# Designing a nanobody against ZapA

Our target is the cell division protein ZapA from Alphaproteobacteria.

Target sequence: MAKVNITINGRRYALGCDDGEEERLSVLGQKLDNRIKDLANQFGQIGDLRLLVMAGITMMDELEDTDNLVEQKAERLAADVRRASEDAVNAARRQQSEASKTLLGAAKRIQSIANKIDRAQ

Starting nanobody, numbered sequentially along the chain: QVQLVESGGGLVQAGGSLRLSCGASGTDISLYGMGWYRQASGKQRELVASIGISGIMLYADSVKGRFTISRDNAKNTVYLQMNSLKPEDTAVYYCKARNVFSASGSEYWGQGTQVTVSS

In silico complex, binder last:
């Protein structure tokens, strides 16, 4: 069990964390403090709790960008799967058409040979 | 009154680079989350990249590693550096500013700038 101090709007908070998480928690605390300072610059020192609530709401609003990116990725993956599926079907149809042409050609050659045999008699 | 003006679009060959700029007036962009969106003909507008007030950056998978968003609060400008451009990047690119607590409005959009990538 480790501890780290973070400063939010000039007030220090001691937080417990797993060993090895100290630097990460300090970085996250600094990012939160930056958001609080930006809100305080915009609205004044209206109280730590109110500033924290506003920072939280802003972060929740920004999470919509993450949701949009997840949705966009899902749509691209679905489109890629559909296109690969269509390409495979079209390739199979082309192979089938070429096989049919080959078989038809062989059938015509066999018939021609058969016709020549009949005429020689 | 808040205005966003995009610039830097144009015609470029595949594999090329462009740098888009979004200049703001009537507000301080340090108070806003900023984003770049694009809309190809016949498609929905999609998020390309965003940069939060505290500098957290998000990118669409289709552009990750090729595009870089940045902001210069002193110049009141946000940028999108676009490298290794592909024909599928062809679109109108829009700048967006968002702050849910802004007294003058929570969301602003630019007029857009056309980017065309030829094969």
């Amino acid at each position: 069990m480790a501890k780290v101090n973070i400063t939010i709007n000039g007030r220090r908070y001691a937080l417990g964390c797993d060993d090895g998480e100290e630097e990460r928690l300090s970085v996250l605390g600094q990012k939160l403090d930056n958001r609080i300072k930006d809100l305080a610059n915009q609205f004044g020192q209206i109280g730590d709790l109110r500033l924290l609530v506003m920072a939280g709401i802003t972060m929740m609003d920004e999470l919509e960008d993450t949701d949009n990116l997840v949705e966009q990725k899902a749509e691209r993956l679905a489109a890629d799967v559909r296109r690969a599926s269509e390409d495979a079907v079209n390739a199979a149809r082309r192979q089938q058409s070429e096989a049919s042409k080959t078989l038809l050609g062989a059938a015509k050659r066999i018939q021609s040979i058969a016709n020549k045999i009949d005429r020689a008699q | 009154q808040v205005q966003l003006v995009e610039s830097g679009g144009g015609l470029v060959q595949a594999g090329g680079s462009l740098r888009l700029s979004c200049g703001a007036s009537g507000t301080d962009i340090s108070l806003y989350g900023m984003g770049w969106y694009r809309q190809a003909s016949g498609k929905q507008r999609e998020l390309v990249a965003s940069i939060g007030i505290s500098g957290i950056m998000l990118y669409a998978d289709s552009v990750k590693g090729r595009f870089t968003i940045s902001r210069d609060n002193a110049k009141n400008t946000v940028y999108l550096q676009m490298n290794s451009l592909k024909p599928e990047d062809t679109a109108v690119y829009y700048c967006k500013a968002r702050n849910v607590f802004s007294a003058s409005g929570s969301e602003y959009w630019g007029q857009g700038t056309q980017v065309t990538v030829s094969s």

Every structure and binding outcome here is computed, not measured.

## 1. Ser30His + Phe101Leu

We begin with two mutations. Binder Ser30, in CDR1, has no lasting target contact, while Phe101, in CDR3, rests against target Phe43, Met54 and Ile57.

With Ser30His + Phe101Leu, the complex is predicted to form about as readily. His30 stays free, and Leu101 keeps only target Met54; the contacts don't explain why this is tolerated. We keep the starting design.

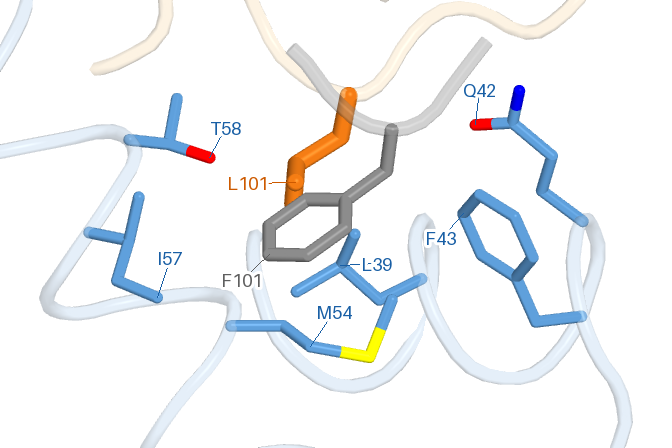
Phe101Leu near target Phe43, Met54 and Ile57, with the old side chain gray, the new one orange and target residues blue. Each close-up shows one of several predicted models, with close polar atoms joined by dashes; the text follows the consensus of the predictions, so the two can differ.

## 2. Gly55Ala

Binder Gly55, in CDR2, makes no regular contact with ZapA.

In the predictions, Gly55Ala appears to be neutral. Alanine makes none either, so its methyl group probably has little to do. The starting design stays.

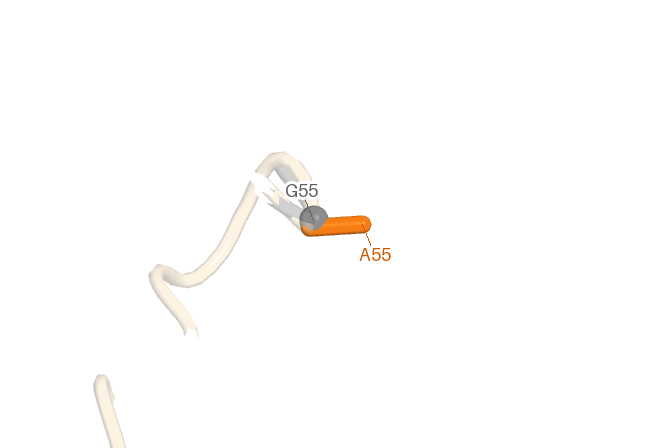
Gly55Ala, with no target residue near enough to draw.

## 3. Leu58His + Asn99Phe

Binder Leu58, in CDR2, lies against target Asp65, and Asn99, in CDR3, hydrogen-bonds to target Gln42.

As a result of Leu58His + Asn99Phe, predicted affinity decreases. No reliable binding arrangement emerges, so we can only speculate, but phenylalanine's side chain cannot supply that hydrogen bond. We discard both mutations.

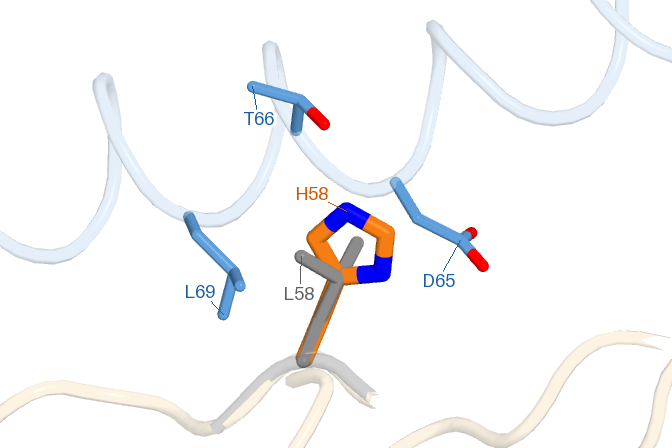
Leu58His, overlaid on the earlier pose, near target Asp65, Thr66 and Leu69.

## 4. Ser54Val + Ala103Pro

Binder Ser54, in CDR2, only grazes target Arg35. Ala103, in CDR3, has no persistent partner.

The sequence containing both mutations is predicted to bind more tightly. Val54 settles against target Asp38 and Leu39, while Pro103 stays free. Binder Ile56, Val100 and Phe101 also gain packing, on target Glu62, Ile57 and Thr58 respectively. Valine may bury more nonpolar surface, and proline may stiffen its loop, but we cannot divide the credit. We carry both forward.

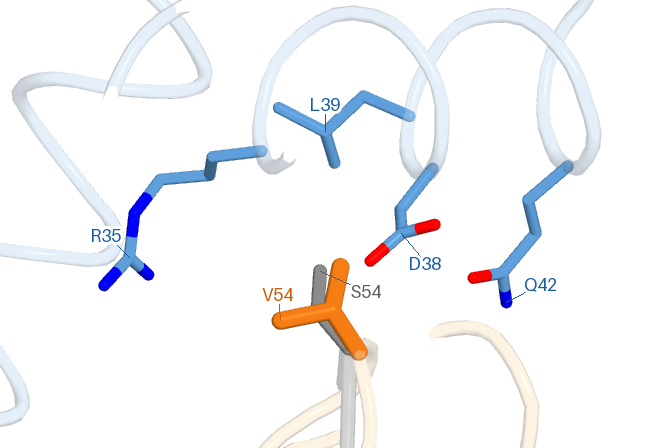
Ser54Val near target Arg35, Asp38, Leu39 and Gln42.

## 5. Ser30Arg + Ile53Val + Ile56Val

Binder Ser30 now brushes target Gln42. In CDR2, Ile53 packs against target Leu39, Phe43 and Thr58, and Ile56 against Glu62.

Predicted binding by this variant surpasses that of the best design so far. Arg30 hydrogen-bonds to the backbone of target Gln42. Val53 makes a backbone hydrogen bond with that same residue and keeps Phe43, while Val56 keeps Glu62. Perhaps the smaller valines let the loop seat more snugly. All three go forward.

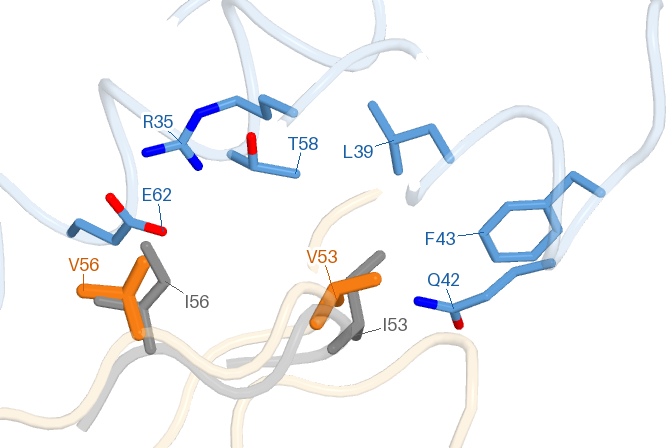
Ile53Val + Ile56Val near target Leu39, Gln42, Phe43, Thr58 and Glu62.

## 6. Arg30Glu + Ser50Lys + Phe101His

Binder Arg30 bonds to the target's Gln42 backbone, and Ser50, in CDR2, hydrogen-bonds to Asp65. Phe101 covers target Met54, Ile57 and Thr58.

If the binder undergoes these mutations, the complex is expected to form far less readily. There is no dependable pose to inspect. Lysine may be too long to replace serine, and histidine too polar for that greasy patch. We stay with design 5.

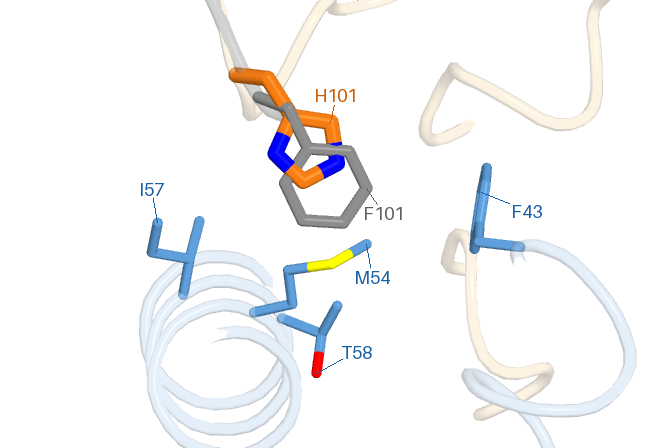
Phe101His, overlaid on the earlier pose, near target Phe43, Met54, Ile57 and Thr58.

## 7. Arg30Asn + Val56Asn + Phe101Leu

Again we start with binder Arg30 bonded to target Gln42 and Phe101 on target Met54, Ile57 and Thr58. Binder Val56 leans on target Glu62.

In the modelling, this combination appears to compromise binding. Asn30 trades the hydrogen bond for packing on target Phe43, Asn56 adds a hydrogen bond to Glu62, and Leu101 keeps only Ile57. Lost packing may outweigh the new bond, although design 1 tolerated Leu101. Design 5 stands.

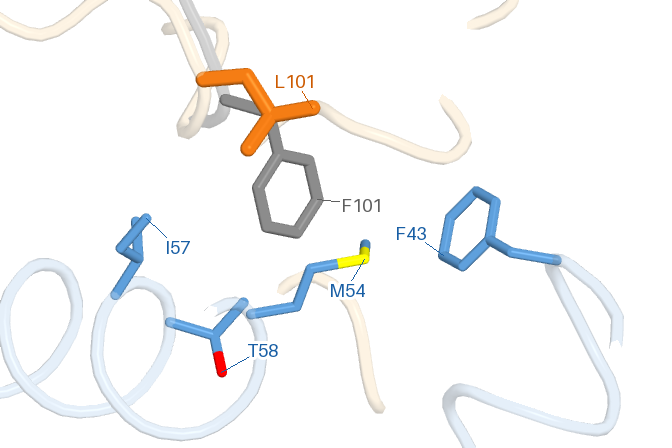
Phe101Leu near target Phe43, Met54, Ile57 and Thr58.

## 8. Arg30Trp + Val53Asn

These mutations replace two binder residues that hydrogen-bond with target Gln42; Val53 also touches target Phe43.

As a result, predicted affinity falls sharply. Trp30 lies against target Gln42 and Phe43 without the hydrogen bond, while Asn53 keeps only its backbone bond. A polar amide may suit this largely nonpolar neighborhood poorly, or tryptophan may be too bulky. Neither goes forward.

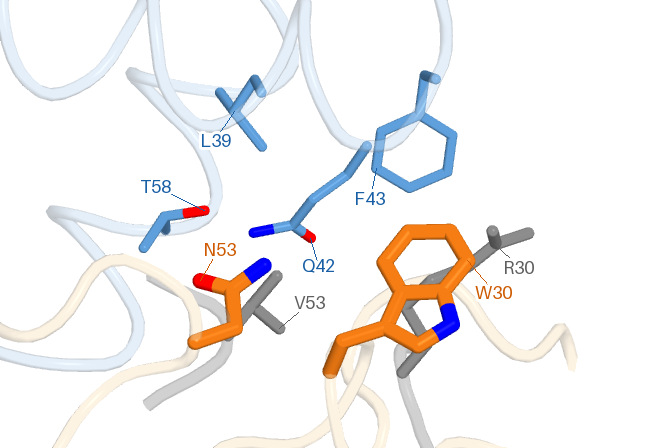
Arg30Trp + Val53Asn near target Leu39, Gln42, Phe43 and Thr58.

## 9. Gly33Asp + Leu58Lys

Binder Gly33, in CDR1, skims target Asp61, and binder Leu58 rests on target Asp65.

The sequence containing these mutations is predicted to bind far more loosely, with no trustworthy pose. Lysine might seem a natural partner for this acidic stretch, but the new aspartate could crowd and repel target Asp61. We keep design 5.

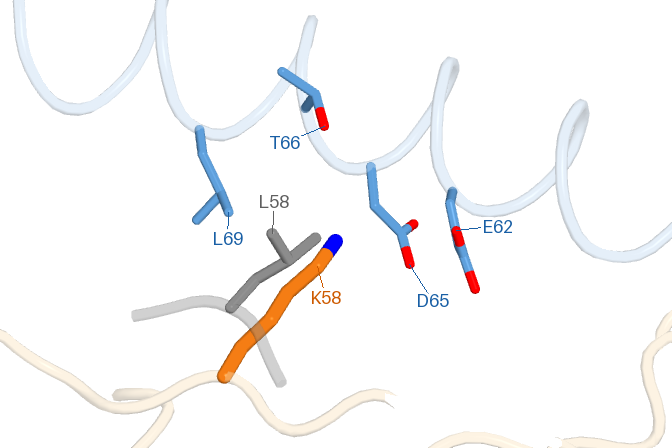
Leu58Lys near target Glu62, Asp65, Thr66 and Leu69.

## 10. Leu31Gly

Here we remove a side chain: binder Leu31, in CDR1, which presses against target Phe43.

Computed binding by the Leu31Gly variant surpasses that of the best design so far. Gly31 only brushes target Gln42 and Phe43. But look at its neighbors: binder Phe101 picks up target Phe43, and Val53 moves from Phe43 to Thr58. Removing leucine plausibly makes room for better packing by others. We carry Gly31 forward.

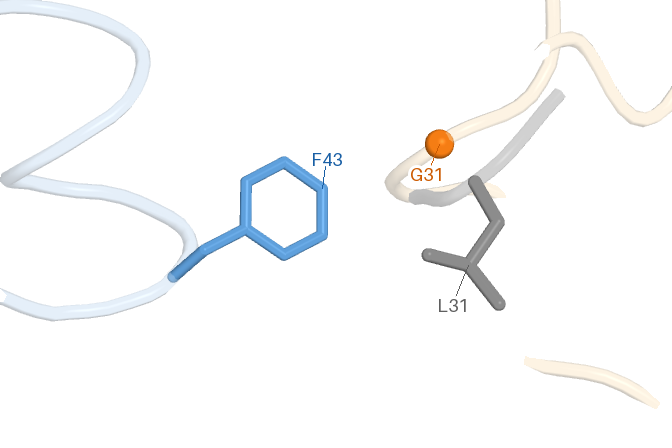
Leu31Gly beside target Phe43.

## 11. Arg30Ile + Val53Phe + Val56Ile

Binder Arg30 now just grazes target Gln42 and Phe43. Val53 has its backbone bond with target Gln42 and packs on Thr58, while Val56 meets Glu62.

With these mutations, the complex is predicted to form much less readily. Ile30 loses contact, Phe53 keeps target Thr58 but loses the hydrogen bond, and Ile56 scarcely reaches Glu62. Binder Phe101 also loses target Thr58. The added bulk may push CDR2 out of position. We keep design 10.

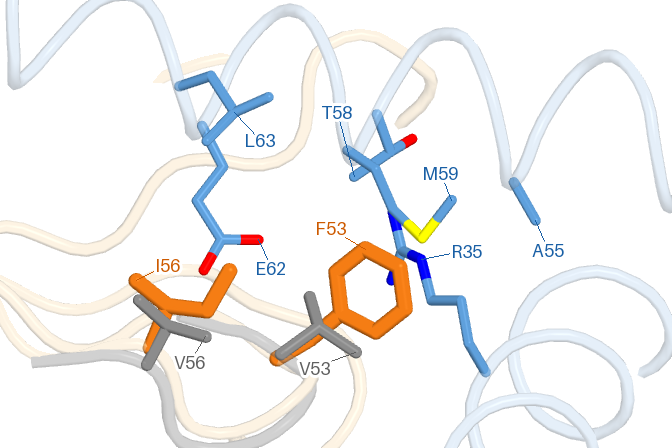
Val53Phe + Val56Ile near target Arg35, Thr58, Met59 and Glu62.

## 12. Val53Leu + Val54Leu + Leu58Phe

All three mutations enlarge CDR2 side chains. Binder Val53 contacts target Gln42 and Thr58; Val54 contacts Arg35, Asp38 and Leu39; and Leu58 contacts Asp65.

According to the computation, the enlargement appears to weaken binding. Yet those contacts all survive, with Leu53 adding target Phe43, and Phe58 adding Glu62 and Leu69. The contacts don't explain this result. Design 10 stays.

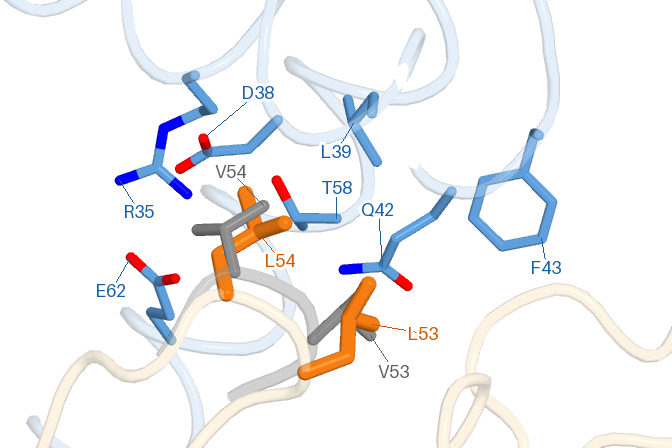
Val53Leu + Val54Leu near target Arg35, Asp38, Leu39, Phe43 and Thr58.

## 13. Arg30Glu + Gly31Lys + Leu58Val

Binder Arg30 and Gly31 both lightly touch target Gln42 and Phe43, while binder Leu58 sits on target Asp65.

After these mutations, modelled affinity decreases. Glu30 grazes target Gln42, Lys31 packs on Phe43, and Val58 swaps Asp65 for Leu69. Binder Val53 loses target Thr58. A side chain at 31 may bring back crowding, though it isn't the only suspect. We discard all three.

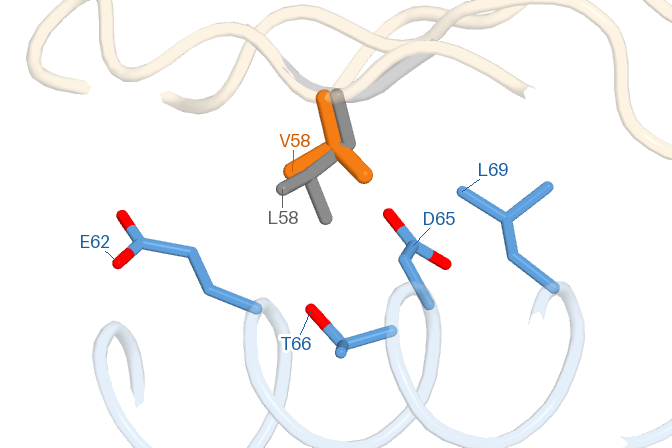
Leu58Val near target Glu62, Asp65, Thr66 and Leu69.

## 14. Val54Arg + Val56His + Phe101Ile

Binder Val54 nestles against target Arg35, Asp38 and Leu39, and Val56 against Glu62. Phe101 spans target Phe43, Met54, Ile57 and Thr58.

This sequence is expected to bind far more loosely. Arg54 forms salt bridges with target Asp38 and Glu62, but loses Leu39 and sits beside the like-charged Arg35. His56 keeps Glu62, and Ile101 keeps only Met54. Repulsion and lost packing may outweigh the salt bridges. Design 10 stands.

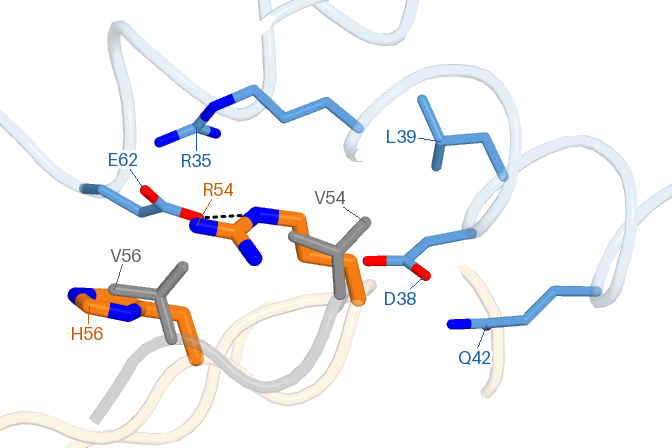
Val54Arg + Val56His near target Arg35, Asp38, Leu39 and Glu62.

## 15. Val54Ile + Tyr59Pro + Phe101Arg

Binder Val54 and Phe101 start with the same partners as before, and Tyr59, in CDR2, brushes target Leu69.

Predicted binding trails far behind the best design so far, and no convincing pose appears. Proline could disrupt its strand, and arginine would bring charge to a hydrophobic patch. None goes forward.

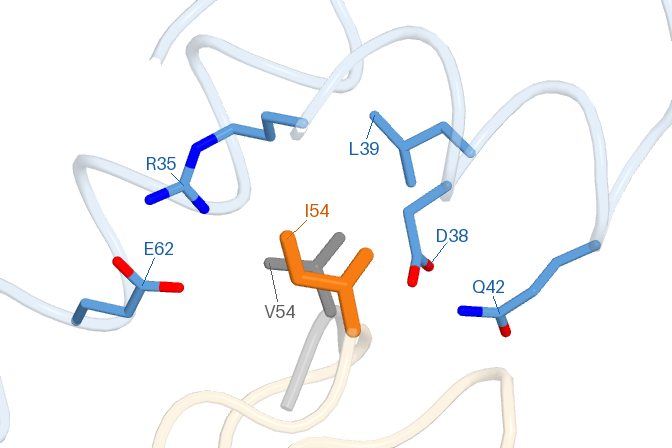
Val54Ile, overlaid on the earlier pose, near target Arg35, Asp38 and Leu39.

## 16. Gly31Leu + Arg98Asn

Binder Gly31 skims target Gln42 and Phe43. Arg98, in CDR3, forms salt bridges with target Asp61 and Asp65.

With these mutations, the complex is predicted to form far less readily. Leu31 returns to target Phe43, and Asn98 offers just a hydrogen bond to target Asp61. Losing the charge pairing probably compounds the cost of reversing Leu31Gly. We reject both.

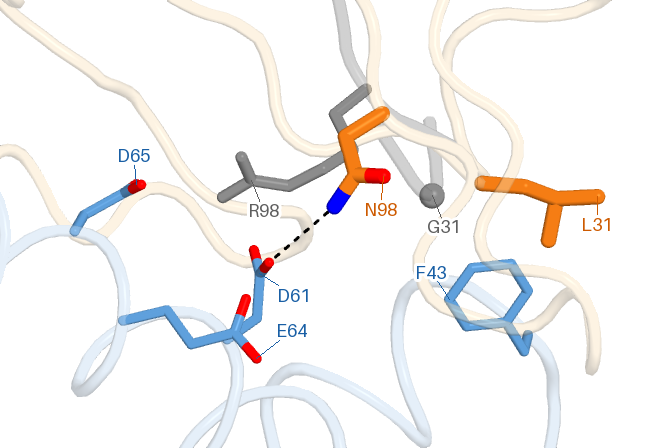
Gly31Leu + Arg98Asn near target Phe43, Asp61, Glu64 and Asp65.

## What ZapA wants from a binder

Design 10 is our best overall, carrying Ser30Arg + Leu31Gly + Ile53Val + Ser54Val + Ile56Val + Ala103Pro. Its predicted binding is far better than at the start, with moderate confidence in the interface.

Final sequence: QVQLVESGGGLVQAGGSLRLSCGASGTDIRGYGMGWYRQASGKQRELVASIGVVGVMLYADSVKGRFTISRDNAKNTVYLQMNSLKPEDTAVYYCKARNVFSPSGSEYWGQGTQVTVSS

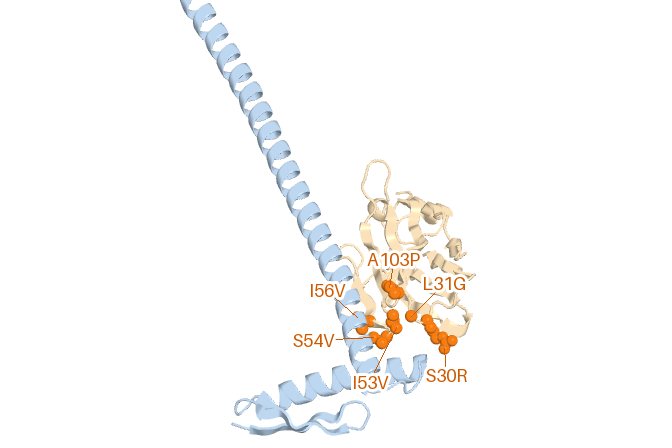
The final complex, with the target pale blue, the binder pale orange and side chains that differ from the start as orange spheres.

So what do the predictions favor? Along the target's helices, they favor compact nonpolar side chains in CDR2: valine at 53 against target Thr58, at 54 against Arg35, Asp38 and Leu39, and at 56 against Glu62, with leucine at 58 against Asp65. Binder Phe101 covers target Phe43, Met54, Ile57 and Thr58, and glycine at 31 seems to leave it room.

They also favor keeping the polar anchors. Binder Arg98 pairs with target Asp61 and Asp65, and Ser50 hydrogen-bonds to Asp65. In the binder's framework, Glu46 and Asp61 pair with target Arg76 and Lys73, while Leu47 packs on Asp65, Asn68 and Leu69.

They lean against bulk or charge in CDR2, polar residues at binder position 101, and an acid facing target Asp61. Those warnings come from combined mutations; the only improvement isolated to a single position is Leu31Gly.